# Designing a minibinder for a PilZ domain-containing protein

Our target is a PilZ domain-containing protein from Pseudomonadota.

Target sequence: MSQEFRRARRRKAHEPIPVTDAMTGEVIGQIGNLSESGMLLLANQPLVNDALYQFRFPLEAPDGRPSELEIGAHLLWSDEAQAPGQHWIGFRFIGQGEAQLRQLRAWVKAPGSQYA

Starting binder: MSKRETILENLKEMKEFLKSIKKKSEEVKKLIKKVEEMQKNPELLDDLKALYMLKRAFMIIKLKQ

A model of the two together, with the target as the first chain:
Amino acid sequence: MSQEFRRARRRKAHEPIPVTDAMTGEVIGQIGNLSESGMLLLANQPLVNDALYQFRFPLEAPDGRPSELEIGAHLLWSDEAQAPGQHWIGFRFIGQGEAQLRQLRAWVKAPGSQYA
Amino acid sequence: MSKRETILENLKEMKEFLKSIKKKSEEVKKLIKKVEEMQKNPELLDDLKALYMLKRAFMIIKLKQ
């Protein structure tokens, strides 16, 4: 089977990974799942529809060392979550370079990952 | 850093990038003026819609470079 169908796999974040809005410096939520091309965010506040964001969040490197990813993202959709004040928000990454893609792929494909 | 300081640092970086463009379109020139207006008027920094519309315009220009 072609690996191209697996490039969009979305790894679940079972431990909280905080997401910071680089424009304001504020933590706005945590990762629900992540793929090389997008992110599901559990936000603690509503965000601006159709906006382009720049996010920073930690991703553990394959060797276990902490690392950080900074990446642009386009807000595609938003739904109210079950918990009051929380929102499920879907993003597509934009403007990513090769280094960011390698970091995303390494995290998504890590052994023992669970996928959505 | 405070939220306002972070926003101002981002505006500074945007302006530096826009000013570094060799052939400035009218869109680029207009955006520089908008960034400078926000830098000078603290009330505009609290208007998140205006801030993210500015960021969107900037990102589109940056991606075209």

Every structure and binding effect we will look at is a computed prediction rather than a measurement.

## Mutant 1: T6V and F58Y

Together, T6V and F58Y render the binder more potent in predicted binding. In helix 1, Thr6 rests against the target's Thr24, and Val6 keeps that contact while reaching Gly25. Position 58, in helix 4, has no lasting contact either way. Elsewhere, binder Tyr52 settles against target Asp21, and binder Met14 leaves target Met23. Trading a hydroxyl for a methyl may improve the fit, but we cannot separate the edits. Both go into the current lead.

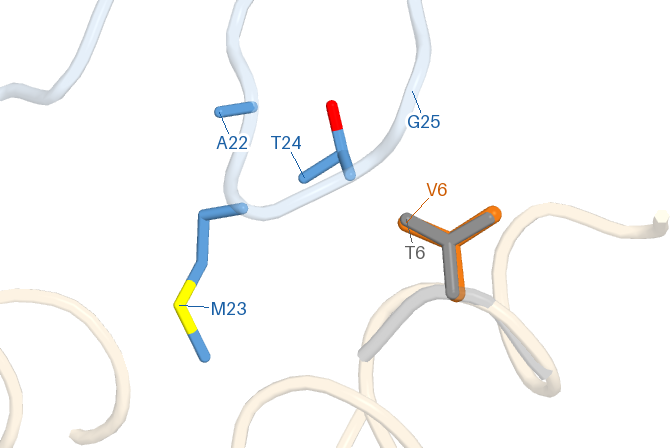
T6V beside target Ala22, Met23, Thr24 and Gly25, with the old side chain gray, the new one orange and target residues blue. Dashes in these pictures mark polar contacts in a single prediction; only those that persist from model to model count as bonds in the text.

## Mutant 2: N10D

For the N10D mutant, predicted affinity falls sharply relative to the current lead. Asn10, in the binder's helix 1, hydrogen bonds to the backbone of target Ala22 and Met23. With aspartate, the binder cannot be placed reliably. Asparagine's amide can donate hydrogen bonds to backbone carbonyls and a charged carboxylate cannot, which probably explains the loss. We keep Asn10.

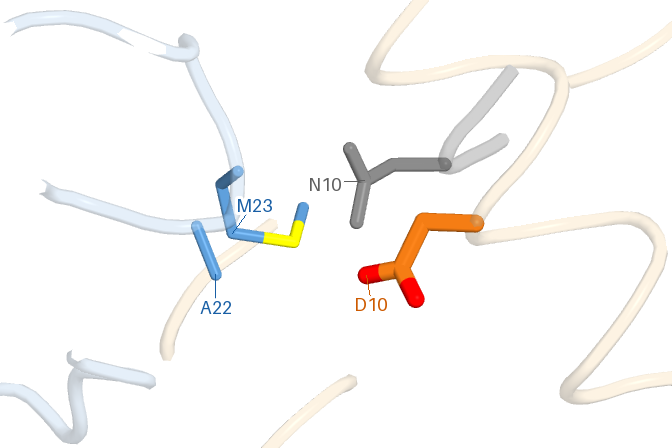
N10D next to target Ala22 and Met23.

## Mutant 3: I7S

Put simply, I7S is predicted to make this binder stick much less tightly. Binder Ile7, also in helix 1, lies against the target's Met23 and Thr24, while the serine mutant has no convincing bound arrangement. A small polar side chain presumably cannot cover that surface as isoleucine does, and Ile7 stays.

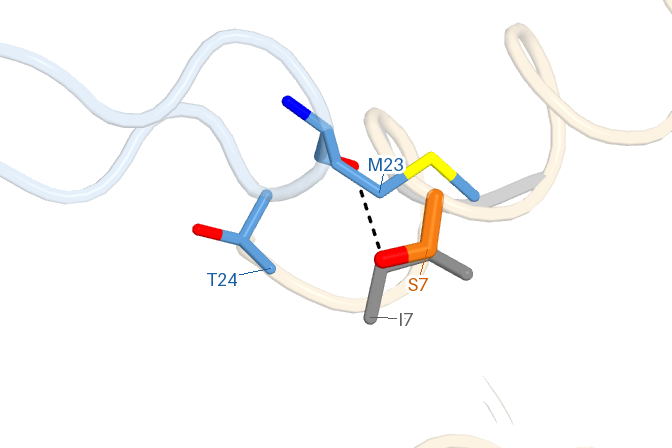
I7S with target Met23 and Thr24.

## Mutant 4: K3Y and Y52M

The mutant with K3Y and Y52M is expected to bind far more weakly than the current lead. In helix 1, Lys3 forms a salt bridge with target Glu26. In helix 4, Tyr52 hydrogen bonds to target Asp21 and nestles among Met23, Val48 and Tyr53. The edits remove the charge from one site and the ring and hydroxyl from the other, and no dependable complex emerges. Either could be responsible, and we take neither.

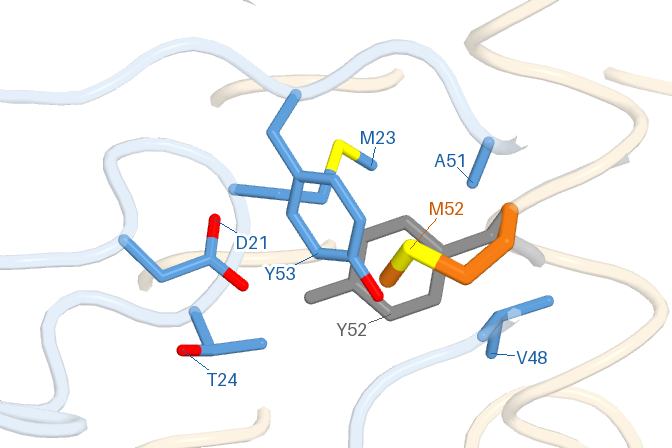
Y52M laid onto the earlier design's pose, among target Asp21, Met23, Val48 and Tyr53.

## Mutant 5: M59R and L63P

Now we look at M59R with L63P, and the predicted call is greatly reduced binding. Both sit late in helix 4, where Met59 contacts target Leu52 and Tyr53, and Leu63 grazes target Ile94 and Gly95. The mutant's placement is too uncertain to read. Arginine brings charge to a largely nonpolar patch, and proline can disrupt a helix, so both are suspects. The current lead stands.

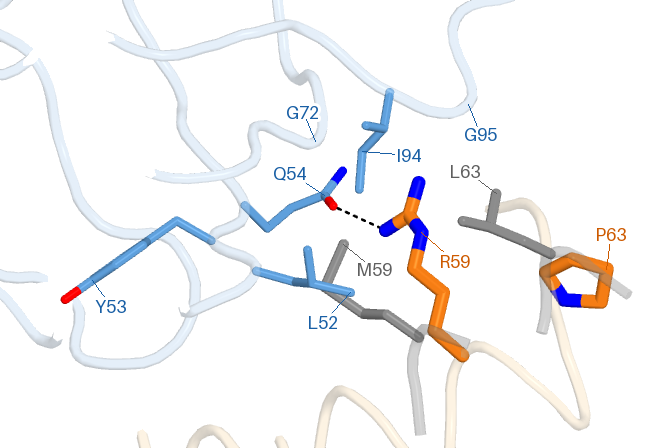
M59R and L63P near target Leu52, Tyr53, Ile94 and Gly95.

## Mutant 6: I60F

I60F renders the binder less potent in the prediction. Ile60, in helix 4, only brushes target Leu52, and phenylalanine makes fuller contact. However, binder Arg56 loses its hydrogen bond to the backbone of target Asp50, while binder Ile7 and Tyr52 lose packing against target Met23 and Asp21, respectively. The larger ring may nudge the binder out of position, so we keep isoleucine.

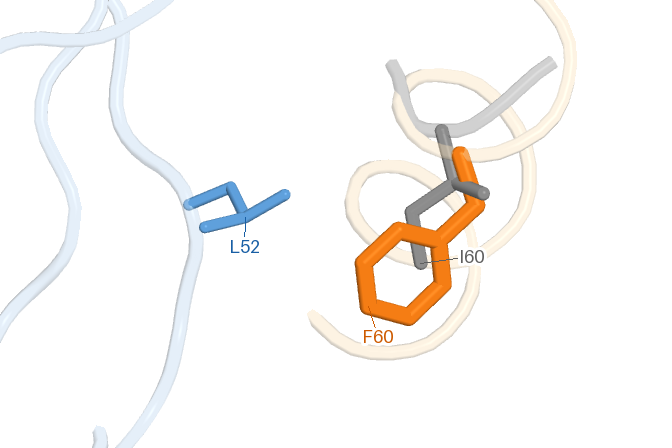
I60F beside target Leu52.

## Mutant 7: L48I

For the L48I mutant, computed affinity rises relative to the current lead. Leu48, in the binder's helix 4, makes no consistent contact, whereas Ile48 lightly touches the target's Val48. Binder Tyr52 loses its packing against target Asp21 but keeps the hydrogen bond. Branching closer to the backbone may suit this edge of the interface, though such small contact changes do not really explain the gain. L48I joins the current lead.

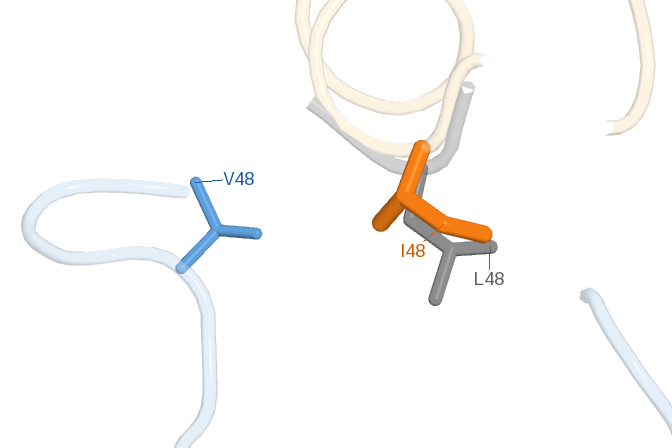
L48I beside the target's Val48.

## Mutant 8: K3T

Put simply, K3T makes the modelled binder stick less tightly. Like lysine, threonine at this early helix 1 position contacts target Thr24 and Glu26, but a hydrogen bond replaces the salt bridge to Glu26. Binder Val6 also slips off target Gly25. The glutamate appears to prefer a long, positively charged partner, and Lys3 remains.

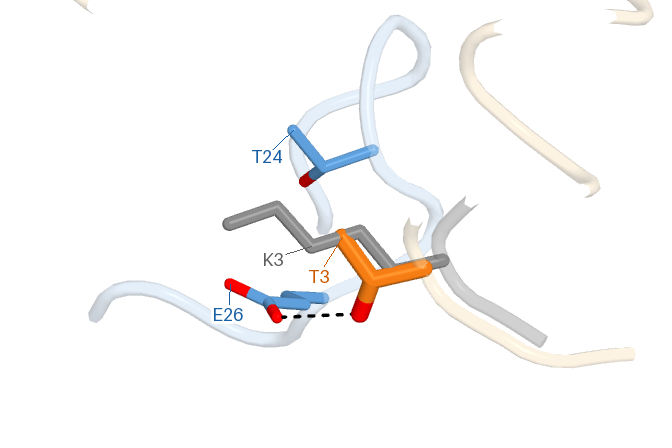
K3T with target Thr24 and Glu26.

## Mutant 9: K23D and K55Q

The mutant with K23D and K55Q is expected to bind far more strongly than the current lead. Binder position 23 sits in a loop and has no stable target contact before or after. In helix 4, Gln55 keeps lysine's contact with target Met23 and adds a hydrogen bond to the backbone of target Leu52, while binder Val6 loses touch with target Gly25.

A neutral amide is a natural partner for a strand's backbone, so K55Q is the tempting explanation. Still, neither edit is tested alone, and the loop's charge reversal could contribute. We carry both forward.

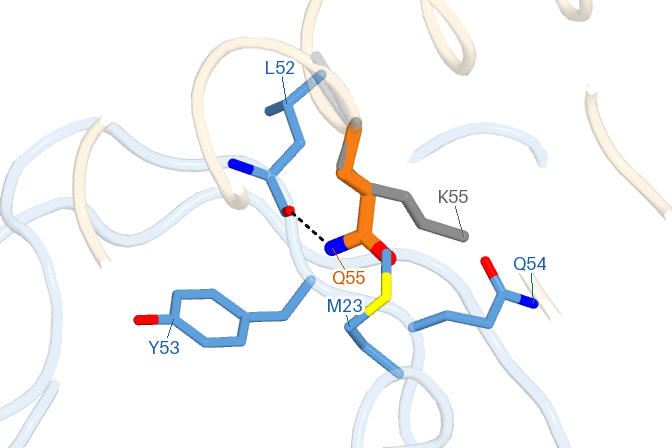
K55Q among target Met23, Leu52, Tyr53 and Gln54.

## Mutant 10: M59F and L63T

We turn to M59F with L63T, where the predicted call is much weaker binding. Binder Phe59 stays on target Leu52 but trades Tyr53 for Gln54. Binder Thr63 gives up leucine's faint contact with target Ile94 and Gly95. A rigid ring may fit less well than flexible methionine, although we cannot divide the loss between the edits. Both are dropped.

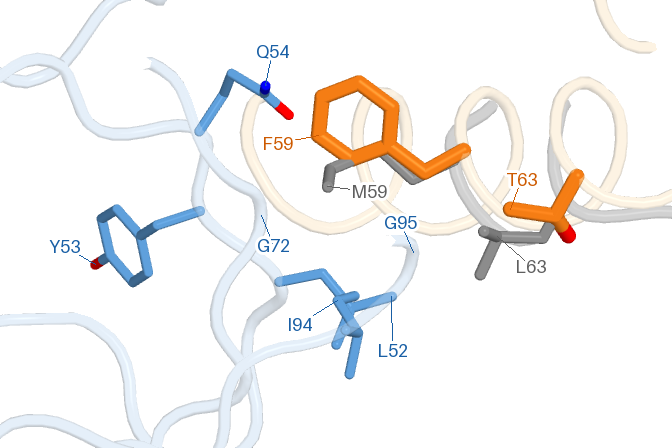
M59F and L63T with target Leu52, Tyr53, Gln54, Ile94 and Gly95.

## Mutant 11: Q55Y

Q55Y is predicted to render the binder less potent. Tyrosine lies against target Met23 and Leu52 but lacks glutamine's backbone hydrogen bond. Around it, binder Val6 gains target Gly25 and binder Met53 gains target Ala51, while binder Ile7 and Met59 part from target Met23 and Tyr53, respectively. The new packing apparently fails to repay those losses, so Gln55 stays.

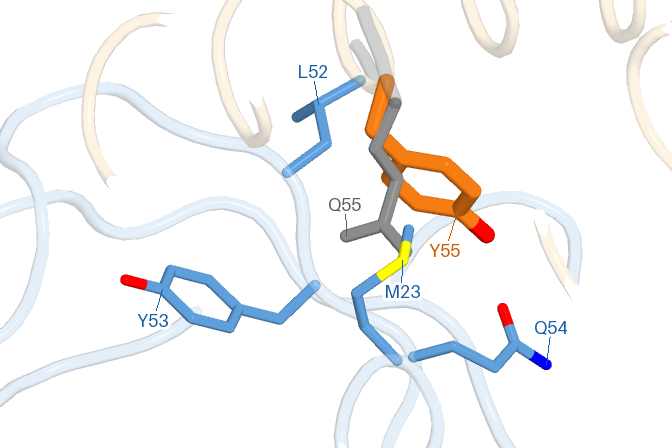
Q55Y near target Met23, Leu52, Tyr53 and Gln54.

## Mutant 12: M59L

For the M59L mutant, modelled affinity falls relative to the current lead. Leucine keeps target Leu52 but exchanges Tyr53 for Gln54, just as phenylalanine does. This time the edit is alone, which suggests that being hydrophobic is not enough here. Methionine's unbranched chain may be what reaches target Tyr53, and we retain it.

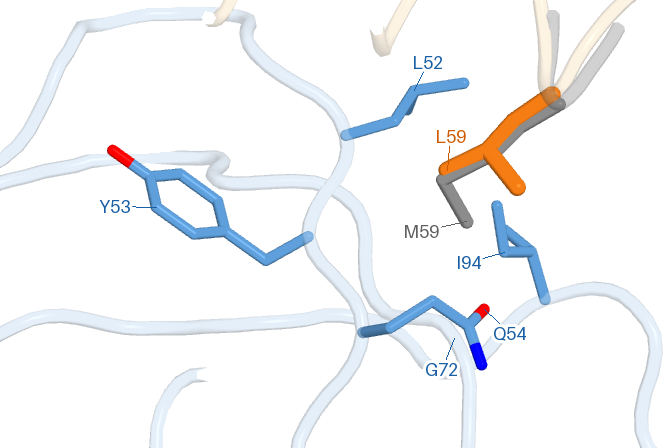
M59L beside target Leu52, Tyr53 and Gln54.

## Mutant 13: Y52F

Put simply, Y52F is predicted to make this binder stick far less tightly. The edit removes only the hydroxyl through which binder Tyr52 hydrogen bonds to target Asp21. The ring that sits among target Met23, Val48 and Tyr53 is still there, yet we get no trustworthy bound structure. That points to the hydrogen bond as an anchor, and Tyr52 stays.

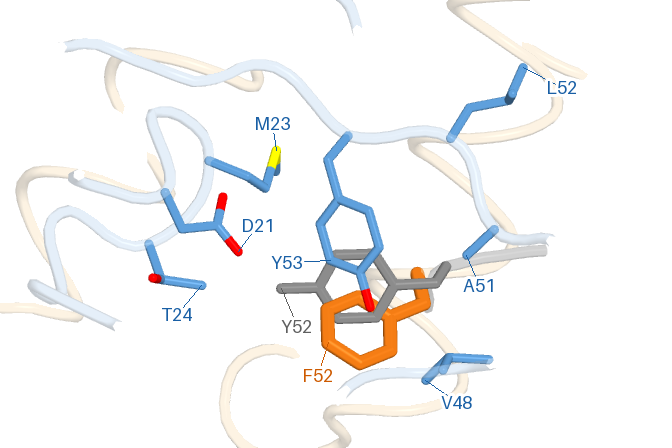
Y52F among target Asp21, Met23, Val48 and Tyr53.

## Mutant 14: M59Y

The M59Y mutant is expected to show weaker binding than the current lead. Tyrosine spreads over target Leu52, Gln54, Gly72 and Ile94 and hydrogen bonds to Gln54, while binder Met53 picks up target Ala51. Notice that broader contact need not mean a better design. Methionine's contact with target Tyr53 is missing again and may matter more, so we keep Met59.

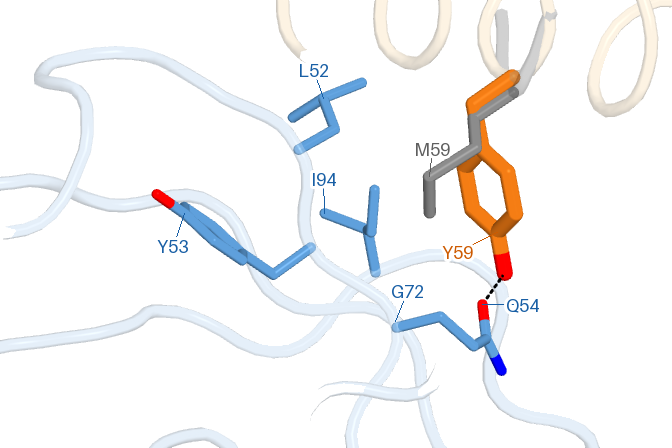
M59Y with target Leu52, Tyr53, Gln54, Gly72 and Ile94.

## Mutant 15: Q55R

Now consider Q55R, for which the prediction is sharply reduced binding. Arginine keeps the contact with target Met23 and the hydrogen bond to the Leu52 backbone, and it adds a salt bridge to target Asp21 and packing against Tyr53. Binder Val6 reaches target Gly25, and target Met23 gains binder Met14 but loses binder Tyr52.

These contacts do not readily explain so large a drop. Perhaps the bulky, charged group is costly to bury, or it crowds Tyr52 at their shared partner, target Asp21. We stay with glutamine.

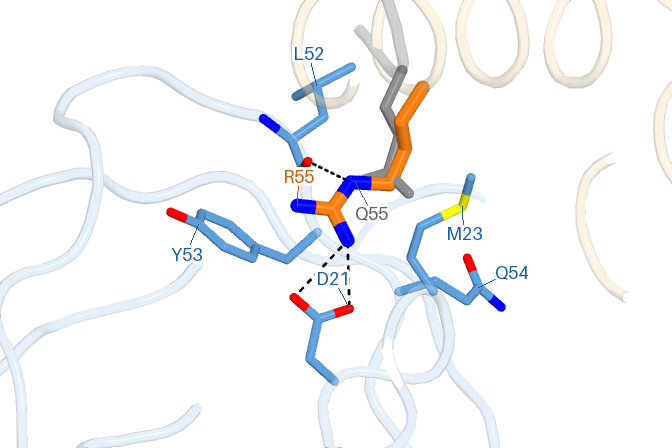
Q55R near target Asp21, Met23, Leu52 and Tyr53.

## Mutant 16: V6N and M59W

V6N and M59W together render the binder less potent, by prediction. Binder Asn6 stays against target Thr24 and adds hydrogen bonds to the backbone of Ala22 and Met23. Binder Trp59 covers target Leu52, Gly72 and Ile94 but misses Tyr53, and the salt bridge from binder Lys3 to target Glu26 disappears. Those losses may outweigh the new bonds, but neither edit is isolated, and neither is kept.

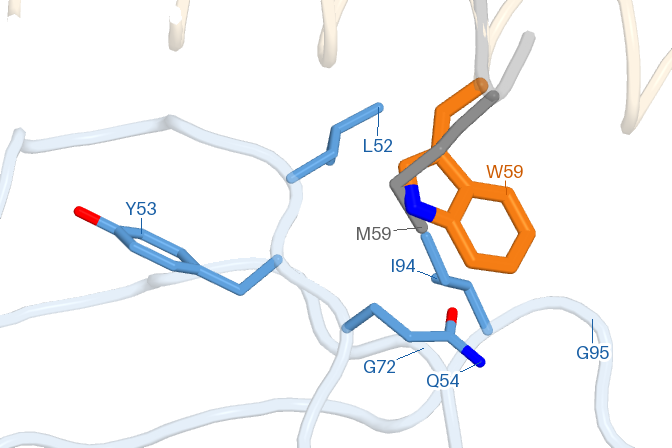
M59W beside target Leu52, Tyr53, Gly72 and Ile94.

## Mutant 17: Q55L and R56H

For the mutant with Q55L and R56H, predicted affinity falls far below the current lead's. Binder Leu55 loses the backbone hydrogen bond and only skims target Leu52, Tyr53 and Gln54. Next door in helix 4, His56 still contacts target Leu52 but lacks arginine's salt bridge and backbone hydrogen bond to Asp50. Binder Ile7 and Tyr52 also lose some packing, while Val6 and Met59 gain some. Removing polar links at neighboring positions probably does the damage, and we discard both edits.

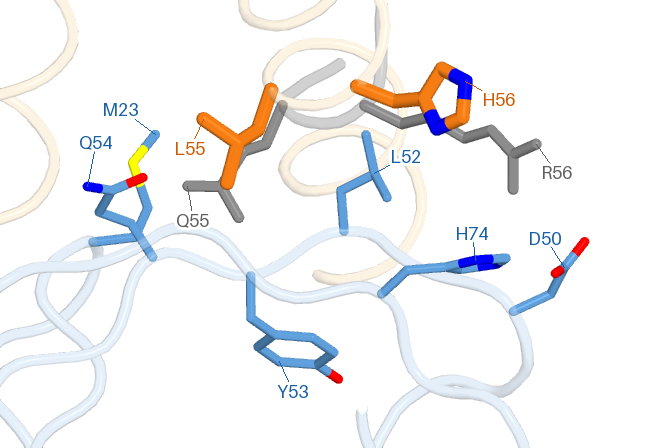
Q55L and R56H with target Met23, Asp50, Leu52, Tyr53 and Gln54.

## Mutant 18: I7T and Y52S

Put simply, I7T with Y52S is expected to make this binder hold on much less tightly. Binder Ile7 and Tyr52 approach target Met23 from different helices, and with both made small and polar, no clear binding mode remains. Serine has a hydroxyl but is probably too short to reach target Asp21. The result fits the earlier losses at both positions without singling out either, and the current lead is unchanged.

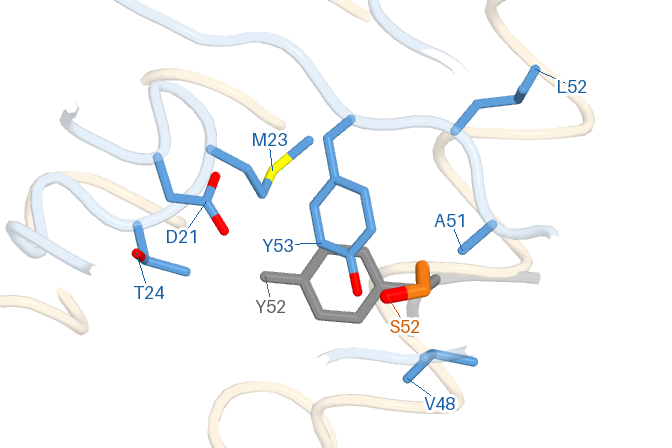
Y52S among target Asp21, Met23, Val48 and Tyr53.

## Mutant 19: R56L and M59F

We look at R56L with M59F, and the predicted call is greatly reduced binding. Binder Leu56 keeps target Leu52 but cannot make arginine's polar links to Asp50. Binder Phe59 contacts target Leu52, Ile94 and Gly95, missing Tyr53. Elsewhere, the binder gains packing at target Gly25 and Asp21 and loses some at Met23 and Val48. Both edits plausibly hurt, and neither is carried forward.

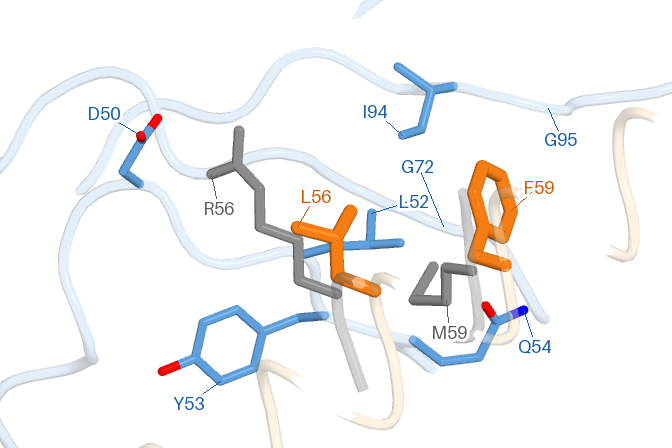
R56L and M59F near target Asp50, Leu52, Tyr53, Ile94 and Gly95.

## What this target wants from a binder

The best design overall is mutant 9, which carries T6V, K23D, L48I, K55Q and F58Y. It is predicted to bind far better than the starting binder, and its interface is modelled with confidence.

Final binder: MSKREVILENLKEMKEFLKSIKDKSEEVKKLIKKVEEMQKNPELLDDIKALYMLQRAYMIIKLKQ

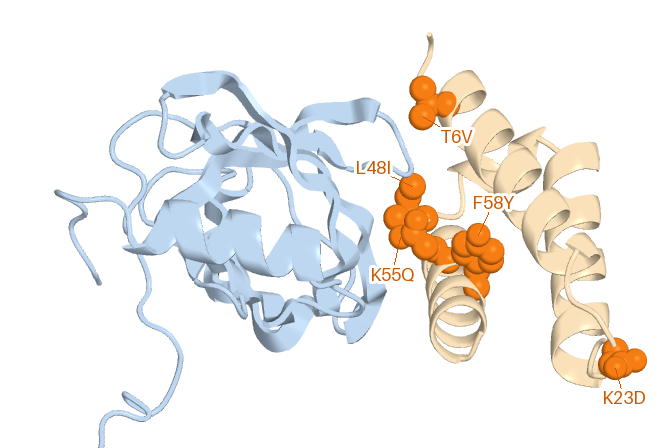
The whole final complex, with the target pale blue, the binder pale orange and side chains that differ from the start as orange spheres.

The predictions favor a binder whose helices 1 and 4 close around the target's Met23. On helix 1, they favor a positive Lys3 for target Glu26, nonpolar Val6 and Ile7 over the target's Met23–Thr24 loop, and the Asn10 amide for the backbone of target Ala22 and Met23.

On helix 4, Leu51 rests against target Met23, and Tyr52 appears to need its hydroxyl for target Asp21. The predictions also favor neutral, hydrogen-bonding Gln55 for the backbone of target Leu52, positive Arg56 for target Asp50, and flexible Met59 against target Leu52 and Tyr53. At the edge, binder position 48 does better with isoleucine than with leucine.

They argue against making binder position 7 small and polar, putting an acid at 10, replacing the tyrosine at 52, placing a ring or arginine at 55, using branched or aromatic side chains at 59, or enlarging 60 to phenylalanine. Above all, they favor preserving the established polar links and snug packing over adding contacts at their expense.